The target is subunit IIA of a PTS lactose/cellobiose transporter, and the binder is a nanobody, numbered sequentially along its chain. Nothing here has been measured: the structures and the effects on binding all come from computer prediction.

Target sequence: MAINFEEISFGIVAMSGEARGLMMEAVQKSKMKLFDEANDLIRQSEDKLIEAEKKHMDAVVEEAQGIKHEFSILFVHAEDQLLTTQTLLLVAREFIELYKRIE

Starting nanobody: QVQLVESGGGLVQTGDSLRLSCAASGRTFDIYYEGWFRQAPGKERELVAAISAITDLTYYADFAKGRFTISRDNAKNMLYLRMSSLKPEDTAVYYCAATVMGFYGGIRPYEFYWGQGTQVTVSS

A model of the two together, with the target as the first chain:
């Protein structure tokens, strides 16, 4: 049975958005030198991002198995949200390390 | 193009450990996900574990959690799957897979590259 593209797309967008919020909060905590809190927020954001990536992987696997889906602007939007959030995670990690090194 | 070559399969006993390796070559910098899939006779190919090339976050199928570990050596372009506590139901052909960021717009959203597969057989 083919997966529900709209449902997974909404899930990806929602989880990516939650992860972004947590990442930005982590950067703010690191500006305040609250690194234990920042690291915990990053771990929470990673959990949300993992859930989003699993949903995305389900769609990718179906395409690999030959299940065709109609074009979905919502799914394209979801992929953009996921990719930009993945990139933000890399940047957030770097900011936290930078704040550790500056006085 | 990405080329993938698996190794490390074989016949083992229940409870044994085994490490699969996957050597990647070609245009490997475009890879978005890397992972391991398996396929038993008469069954559909199923995800075992994957790793994001961007974030290094890892994912495991429920049957693999706690028993299998995926890892990557970027310097060598190697992907590994360490399997422990093997059971007869783990018997399958294991495939290394990579996906590159595909063509969006509904034409060809993802490109998959697959290795030839390596047989893992777990006897009782």

The starting design lies across a largely helical surface. In CDR1, Tyr32 hydrogen-bonds to target Gln86 and Tyr33 to target His56. In CDR2, Ile54, Thr55 and Leu57 cover target Glu46, Leu49, Ile50, Gln86, Leu89 and Leu90, while Tyr59 hydrogen-bonds to target Glu53. In CDR3, Tyr110 hydrogen-bonds to target His56 and Glu79, and Phe112 rests on target Val60 and Ala64. Framework residues Phe37, Leu47 and Trp114 meet target Val61, Met57 and Ala64, respectively.

## Mutant 1

The predicted effect of Thr58Phe and Gly105His on binding is neutral. Binder Phe58 only grazes target Ile50, and His105 loses the glycine's faint contact with target Phe71 and Val76. Neither ring finds much surface to cover, and the starting design stays.

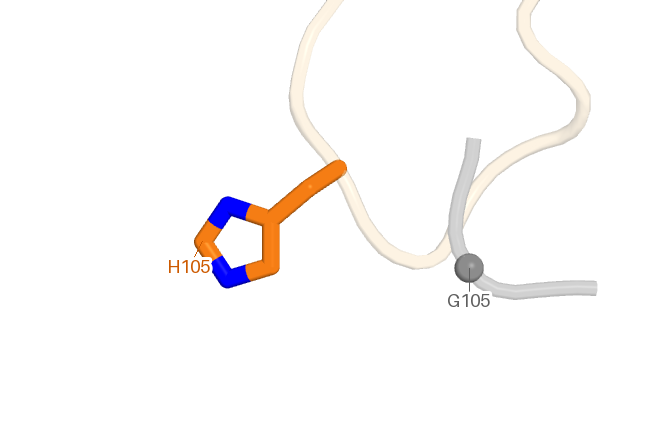
Gly105His, with no target residue near enough to draw; close-ups show old side chains in gray, new ones in orange and target residues in blue. These views use one predicted model apiece and draw its polar contacts as dashes; the description keeps to bonds found in a majority of the models.

## Mutant 2

After Leu57Lys and Met101Val, the predicted affinity is about the same. Binder Lys57 keeps target Ile50 but gives up Glu46 and Leu49, while Val101 reaches target Leu83 as methionine did. A new hydrogen bond from binder Ser52 to target Glu53 may help offset the lost packing. Neither substitution is kept.

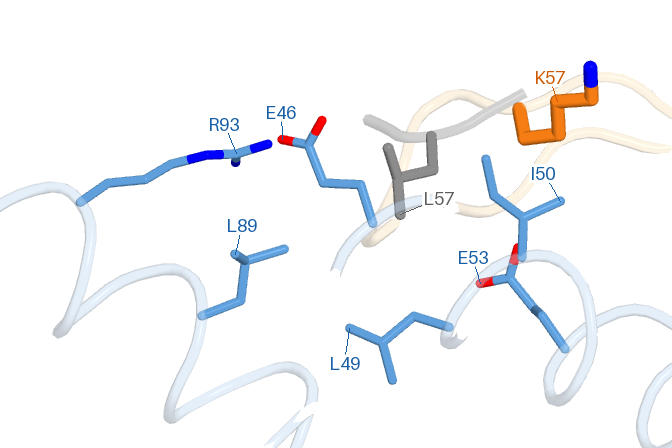
Leu57Lys with target Glu46, Leu49 and Ile50.

## Mutant 3

With Ile54Leu and Tyr104Thr, the modelled hold on the target is neither tighter nor looser. Binder Leu54 stays on target Gln86 and trades Leu90 for Thr87, an apparently even exchange. Thr104 makes no lasting contact, but the tyrosine only brushed target Val76. The starting design remains the reference.

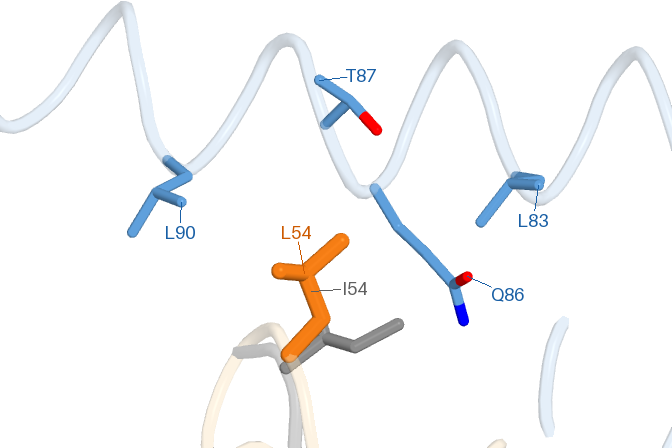
Ile54Leu with target Gln86, Thr87 and Leu90.

## Mutant 4

Predicted binding after Pro109Gln and Tyr110Trp remains comparable. Like tyrosine, binder Trp110 covers target His56 and Val60 and hydrogen-bonds to Glu79, though the hydrogen bond to His56 goes. Gln109, like proline, hardly meets target Glu63. One aromatic donor seems to stand in for another, and the pair is set aside.

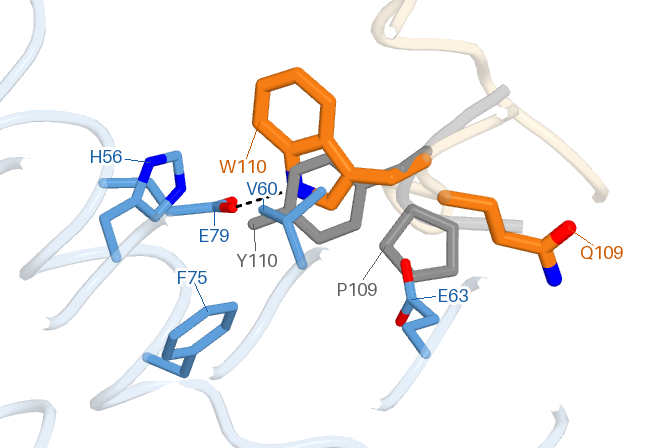
Tyr110Trp and Pro109Gln with target His56, Val60, Glu63 and Glu79.

## Mutant 5

Should Met101Leu, Pro109Lys and Tyr110Phe be adopted, the target is expected to be held about equally tightly. Binder Phe110 still covers target His56 and Val60 but lacks the hydroxyl for hydrogen bonding. Leu101 and Lys109 make no lasting contact. Binder Arg108 gains a salt bridge to target Glu79, which may compensate. None is carried forward.

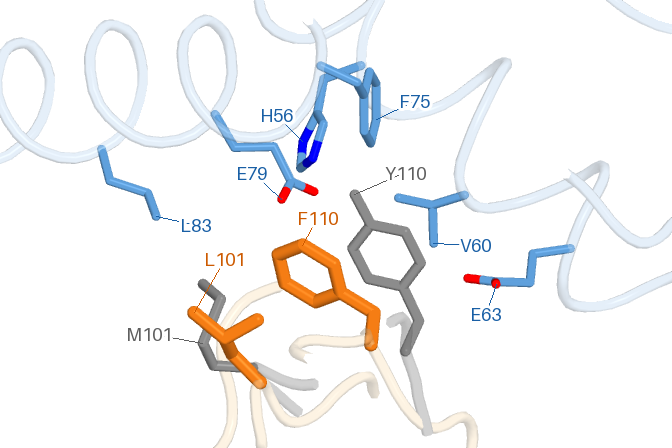
Tyr110Phe and Met101Leu with target His56, Val60, Glu79 and Leu83.

## Mutant 6

The likely effect of Tyr33Lys and Gly106Pro is that binding gets neither stronger nor weaker. Binder Lys33 keeps the hydrogen bond to target His56 and the packing on Met57, and adds a salt bridge to Glu53. Against that, binder Tyr32 leaves target Gln86, and Pro106 loses a faint contact with target Phe71. Gains and losses appear to cancel, and the starting design stands.

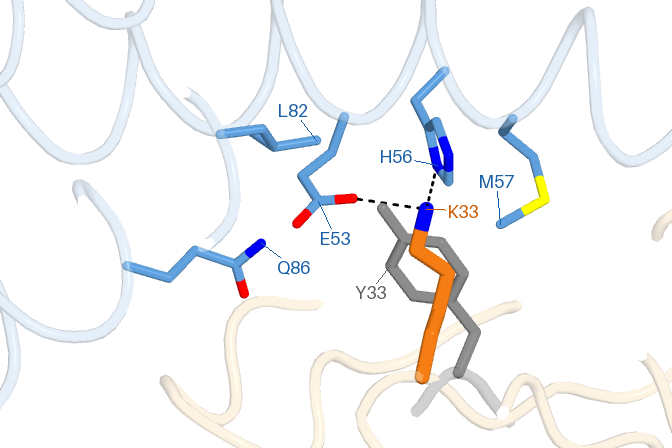
Tyr33Lys with target Glu53, His56 and Met57.

## Mutant 7

The computed effect of Gly105Tyr, Gly106Ala and Tyr110Trp on binding is neutral. Binder Tyr105 settles on target Val76, Ala106 stays marginal, and Trp110 extends its reach to target Ala59 and Phe75 while hydrogen-bonding to Glu79. The contacts do not explain why this broader coverage brings no gain. The substitutions are dropped.

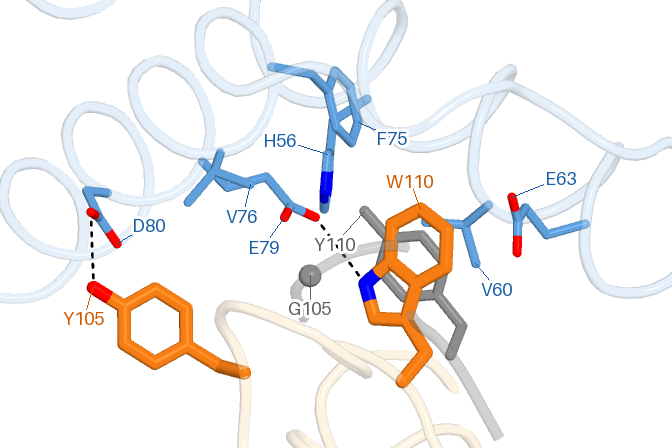
Tyr110Trp and Gly105Tyr with target Val60, Phe75, Val76 and Glu79.

## Mutant 8

After Ile54Leu, Thr99Val and Tyr110Phe, the predicted affinity is higher. Binder Leu54 adds target Thr87 to Gln86 and Leu90. Val99, with a methyl in place of threonine's hydroxyl, packs against target Val60 instead of grazing it. Phe110 gives up the tyrosine's hydrogen bonds and lies on target Ala59, Val60, Glu63 and Phe75.

Better nonpolar packing is a plausible cause. Leu54 and Phe110 each appeared in a neutral mutant, but with other partners, so Val99 cannot take sole credit. All three enter the best design so far.

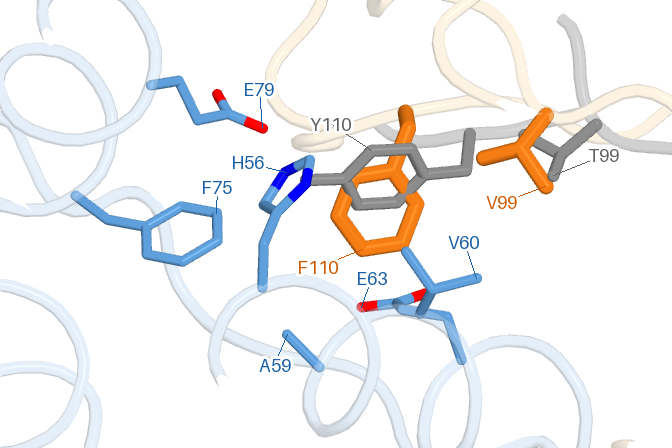
Tyr110Phe and Thr99Val with target Ala59, Val60, Glu63 and Phe75.

## Mutant 9

With Ser52Lys, Leu54Trp and Val99Leu, the modelled hold is essentially unchanged. The binder shifts, and its Lys52 forms a salt bridge to target Glu53 where serine made little contact. Trp54 loses the leucine's packing on target Gln86, Thr87 and Leu90, while Leu99 stays on target Val60. The charge pair may balance the lost packing. Mutant 8 remains the best design so far.

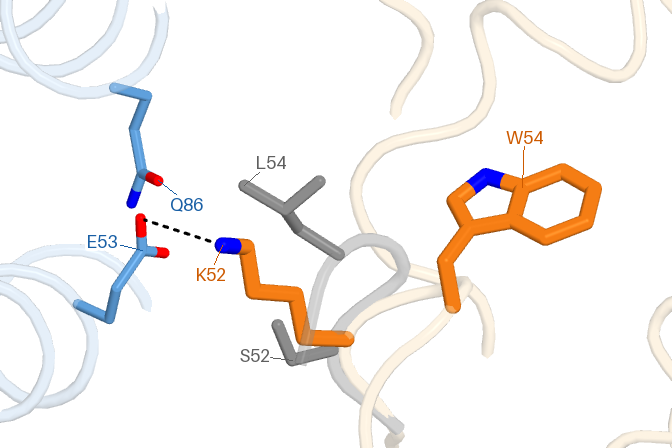
Leu54Trp and Ser52Lys with target Glu53 and Gln86.

## Mutant 10

Predicted binding after Met101Asn and Phe103Tyr improves. Binder Asn101 gives up methionine's contact with target Leu83, but Tyr103 lies against target Phe71 and Val76, where phenylalanine had no stable contact. That new packing could explain the gain, although neither substitution is tested alone. Both are carried forward.

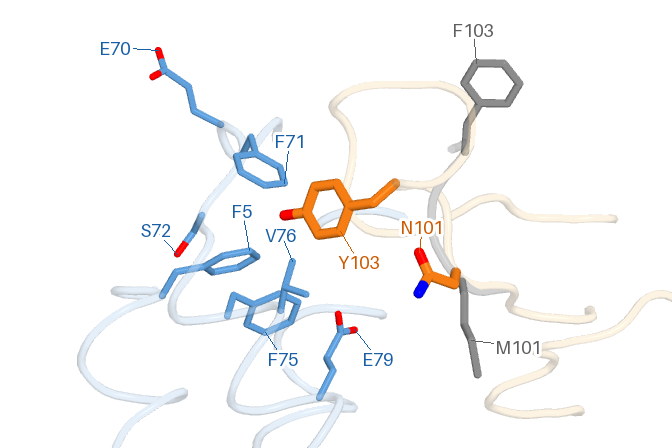
Phe103Tyr and Met101Asn with target Phe71, Val76 and Glu79.

## Mutant 11

Should Tyr33Gln and Ser52Ile be adopted, the target is expected to be held more tightly. Binder Gln33 releases target His56 and Val60, keeps Met57 and hydrogen-bonds to Glu53. Ile52 packs against target Glu53 and Gln86, which serine scarcely reached. The binder shifts, bringing its Tyr32 onto those same residues with a hydrogen bond to Glu53.

The advantage probably comes from this joint arrangement, which pairs the carboxylate with neutral donors and covers the carbon chain behind it. This becomes the best design so far.

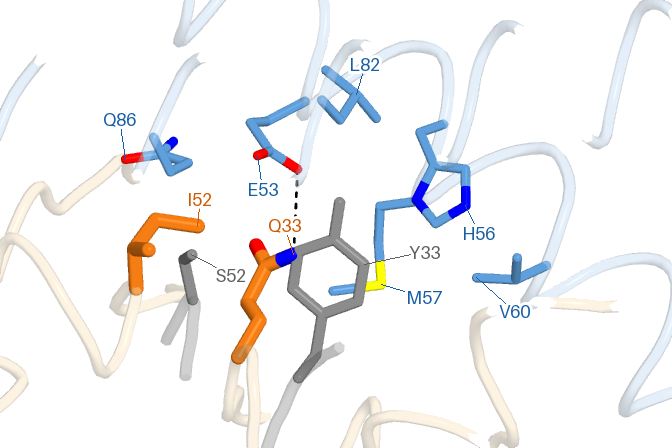
Tyr33Gln and Ser52Ile with target Glu53, His56, Met57 and Gln86.

## Mutant 12

The likely effect of Gln33Tyr, Thr58Trp and Arg108His is that binding gets weaker. Binder Arg108 had salt bridges to target Glu63 and Glu79 and packed on Phe75 and Val76. The shorter, mostly uncharged histidine meets target Lys68 and the backbone of His69 instead. Trp58 only skims target Ile50.

Tyr33 regains target His56 and Val60, but the binder moves and its Tyr32 leaves target Glu53 and Gln86. Either that or the lost salt bridges could be responsible. Mutant 11 is retained.

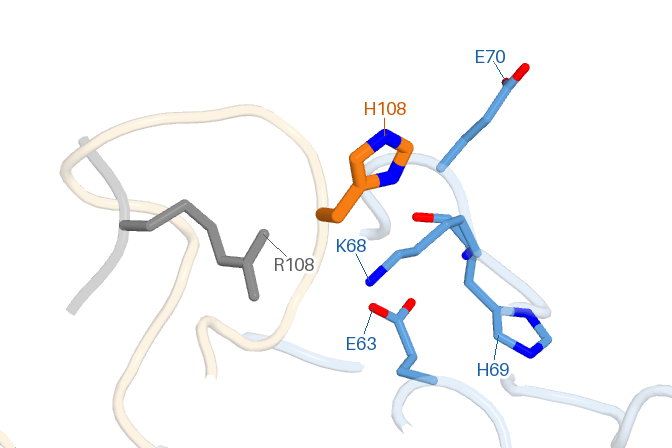
Arg108His with target Glu63, Lys68 and His69.

## Mutant 13

The predicted effect of Tyr59Gly and Arg108Ile on binding is strongly detrimental. No reliable placement of the binder emerges, so new contacts cannot be read. Glycine removes the ring that covered target Ile50, Glu53 and Lys54, and isoleucine cannot pair with target Glu63 or Glu79. Support in both CDR2 and CDR3 is presumably lost together. Neither substitution is kept.

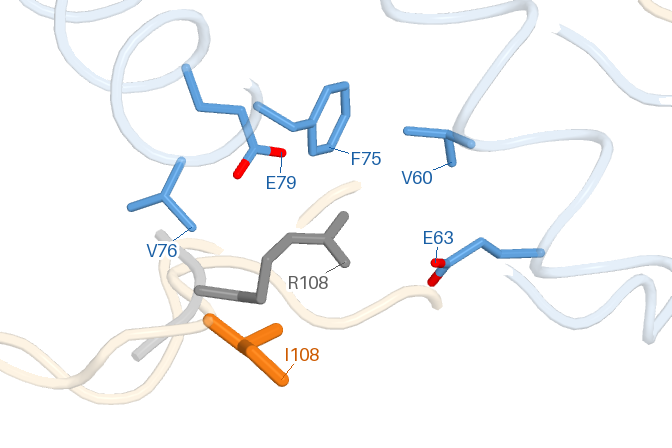
Arg108Ile with target Glu63, Phe75, Val76 and Glu79.

## Mutant 14

After Phe110Trp and Phe112Asp, the predicted affinity is much lower. The binder adopts a different pose, with Trp110 on target Val60 instead of His56 and Glu79. Asp112 loses all of phenylalanine's packing on target Val60, Val61 and Ala64. A carboxylate suits that nonpolar patch poorly and is the likelier cause, since Trp110 was tolerated in earlier designs. Both are discarded.

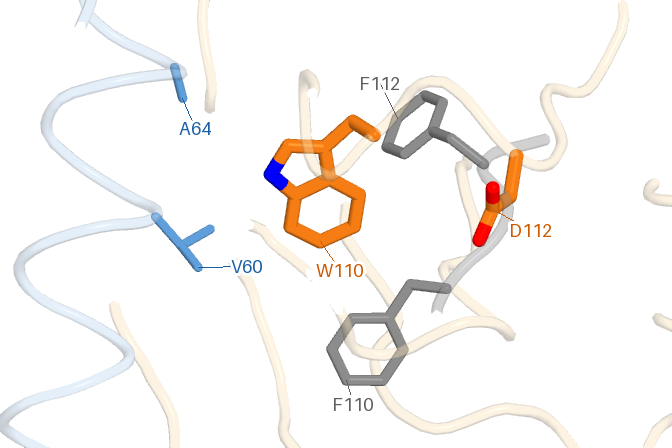
Phe110Trp and Phe112Asp with target Val60 and Ala64.

## Mutant 15

With Ile52Leu, Leu54Glu and Leu57Val, the modelled hold is far looser. Binder Leu52 keeps target Glu53 but not Gln86. Charged Glu54 only brushes target Gln86 and Leu90, and the shorter Val57 no longer reaches target Glu46 or Leu89. The binder shifts, and its Tyr32 leaves target Glu53 and Gln86. Thinner packing across CDR2 probably accounts for the loss, and mutant 11 stays.

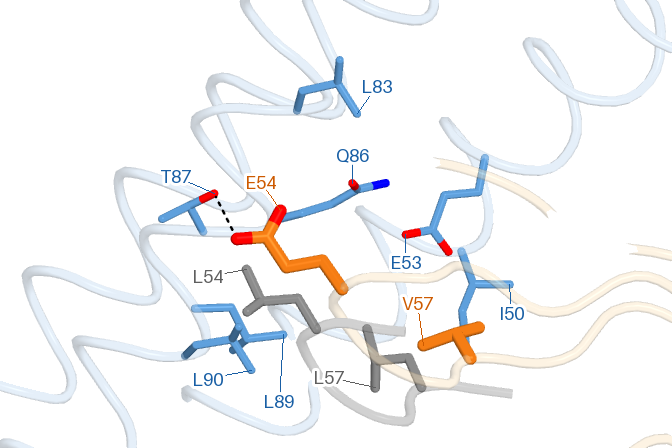
Leu57Val and Leu54Glu with target Ile50, Gln86, Leu89 and Leu90.

## Mutant 16

Predicted binding after Phe29Glu and Gly102Phe remains comparable. Neither binder position has a lasting target contact before or after, which may be why such large chemical changes are tolerated. Binder Gln33 loses its hydrogen bond to target Glu53 and Arg108 its salt bridge to target Glu79, without evident cost. The pair is not adopted.

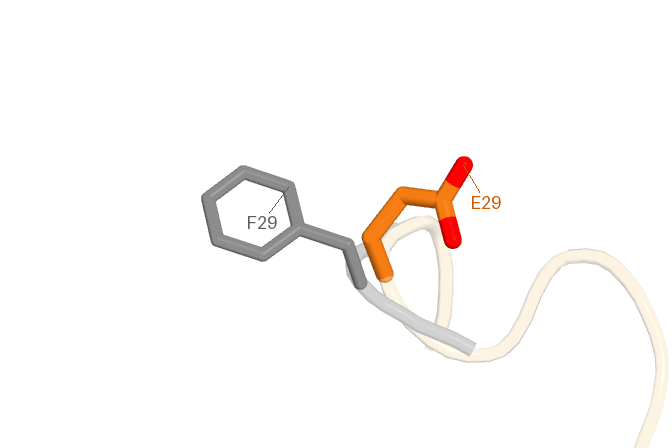
Phe29Glu, with no target residue near enough to draw.

## Mutant 17

Should Thr55Trp and Ile107Trp be adopted, the target is expected to be held much more weakly. Binder Trp55 adds packing on target Leu49 but loses threonine's hydrogen bond to Gln86 and the backbone hydrogen bond to Arg93. Trp107 meets only target Phe71, as isoleucine did. The added bulk may be what shifts the binder, taking its Tyr32 off target Gln86 and its Gln33 off target Met57. Neither is carried forward.

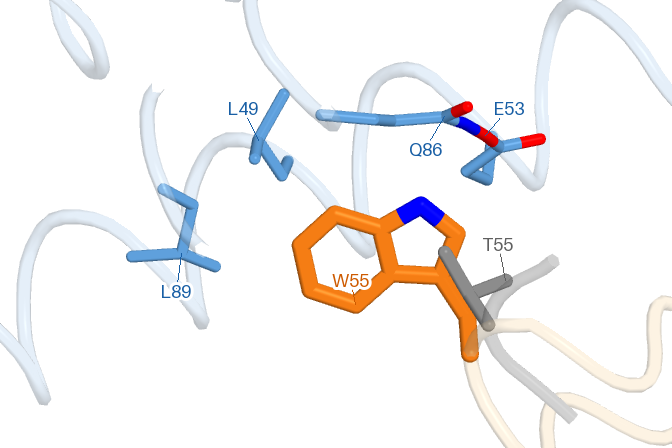
Thr55Trp with target Leu49, Gln86 and Leu89.

## Mutant 18

The likely effect of Ile52Arg, Val99Tyr and Phe110Asp is that binding gets much weaker. Binder Arg52 gains a salt bridge to target Glu53 and a hydrogen bond to Gln86, and Tyr99 trades target Met57 for His56, Val60 and a hydrogen bond to Glu79. Asp110, however, loses the ring's contacts with target His56 and Glu79, and the latter may repel it.

The binder shifts, and its Tyr32 again leaves target Glu53 and Gln86. The new polar contacts apparently cannot make up for these losses, so mutant 11 stands.

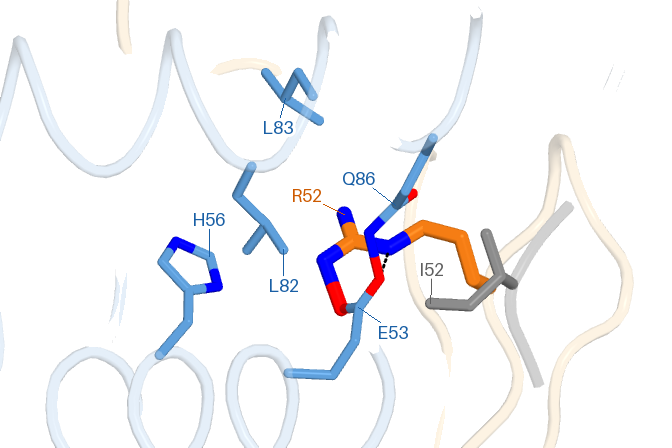
Ile52Arg with target Glu53 and Gln86.

## Mutant 19

The computed effect of Thr55Ile, Tyr59Glu and Pro109Glu on binding is strongly detrimental. Binder Ile55 packs on target Gln86 and Leu90 but loses the hydrogen bonds to Gln86 and Arg93. Glu59 keeps only target Lys54, leaving Ile50 and Glu53, and Glu109 loses proline's contact with target Glu79. Both new carboxylates replace residues that lay against target glutamates, so repulsion may compound the lost contacts. None is kept.

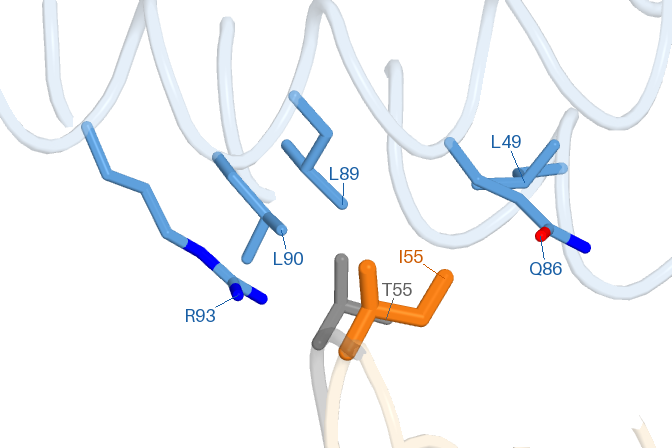
Thr55Ile with target Gln86, Leu89, Leu90 and Arg93.

## The final design

The best design overall is mutant 11, carrying Tyr33Gln, Ser52Ile, Ile54Leu, Thr99Val, Met101Asn, Phe103Tyr and Tyr110Phe. It is predicted to bind far better than the starting design, and its interface is modelled with confidence.

Final nanobody: QVQLVESGGGLVQTGDSLRLSCAASGRTFDIYQEGWFRQAPGKERELVAAIIALTDLTYYADFAKGRFTISRDNAKNMLYLRMSSLKPEDTAVYYCAAVVNGYYGGIRPFEFYWGQGTQVTVSS

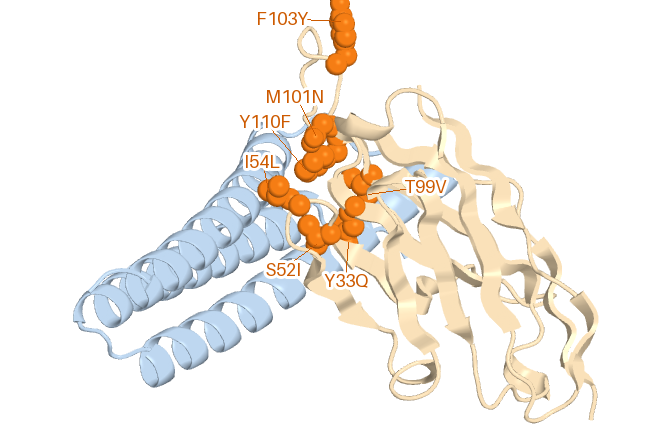
The whole final complex, with the target pale blue, the binder pale orange and side chains that differ from the start as orange spheres.

## What this target wants

These preferences are inferred from substitutions made in groups. Around target Glu53 and Gln86, the predictions favor neutral hydrogen-bond donors backed by packing: binder Tyr32, Gln33 and Ile52. Several weaker mutants displace Tyr32 from this site, and none of those adding a salt bridge to Glu53 comes out ahead.

Along CDR2, they favor leucine at binder 54 against target Thr87 and Leu90, small, polar threonine at 55 by target Gln86, and tyrosine at 59 over target Ile50, Glu53 and Lys54. Leucine suits binder 57, though lysine is tolerated in an early design.

The nonpolar stretch of target Met57, Val60, Val61 and Ala64 is best served by binder Val99 and Phe112, supported by framework Phe37 and Trp114. Binder 110 favors an aromatic ring, with no need for a hydroxyl, and 108 favors arginine, within reach of target Glu63 and Glu79. Asn101 and Tyr103 arrive with a predicted gain but are not among the final interface's main contacts.

The predictions argue against acidic side chains at binder 54, 59, 109, 110 and 112, against replacing Thr55 with a larger hydrophobe, and against removing Tyr59 or Arg108. Adding rings at peripheral binder positions such as 58, 102 and 105 brings no predicted benefit in the combinations tried.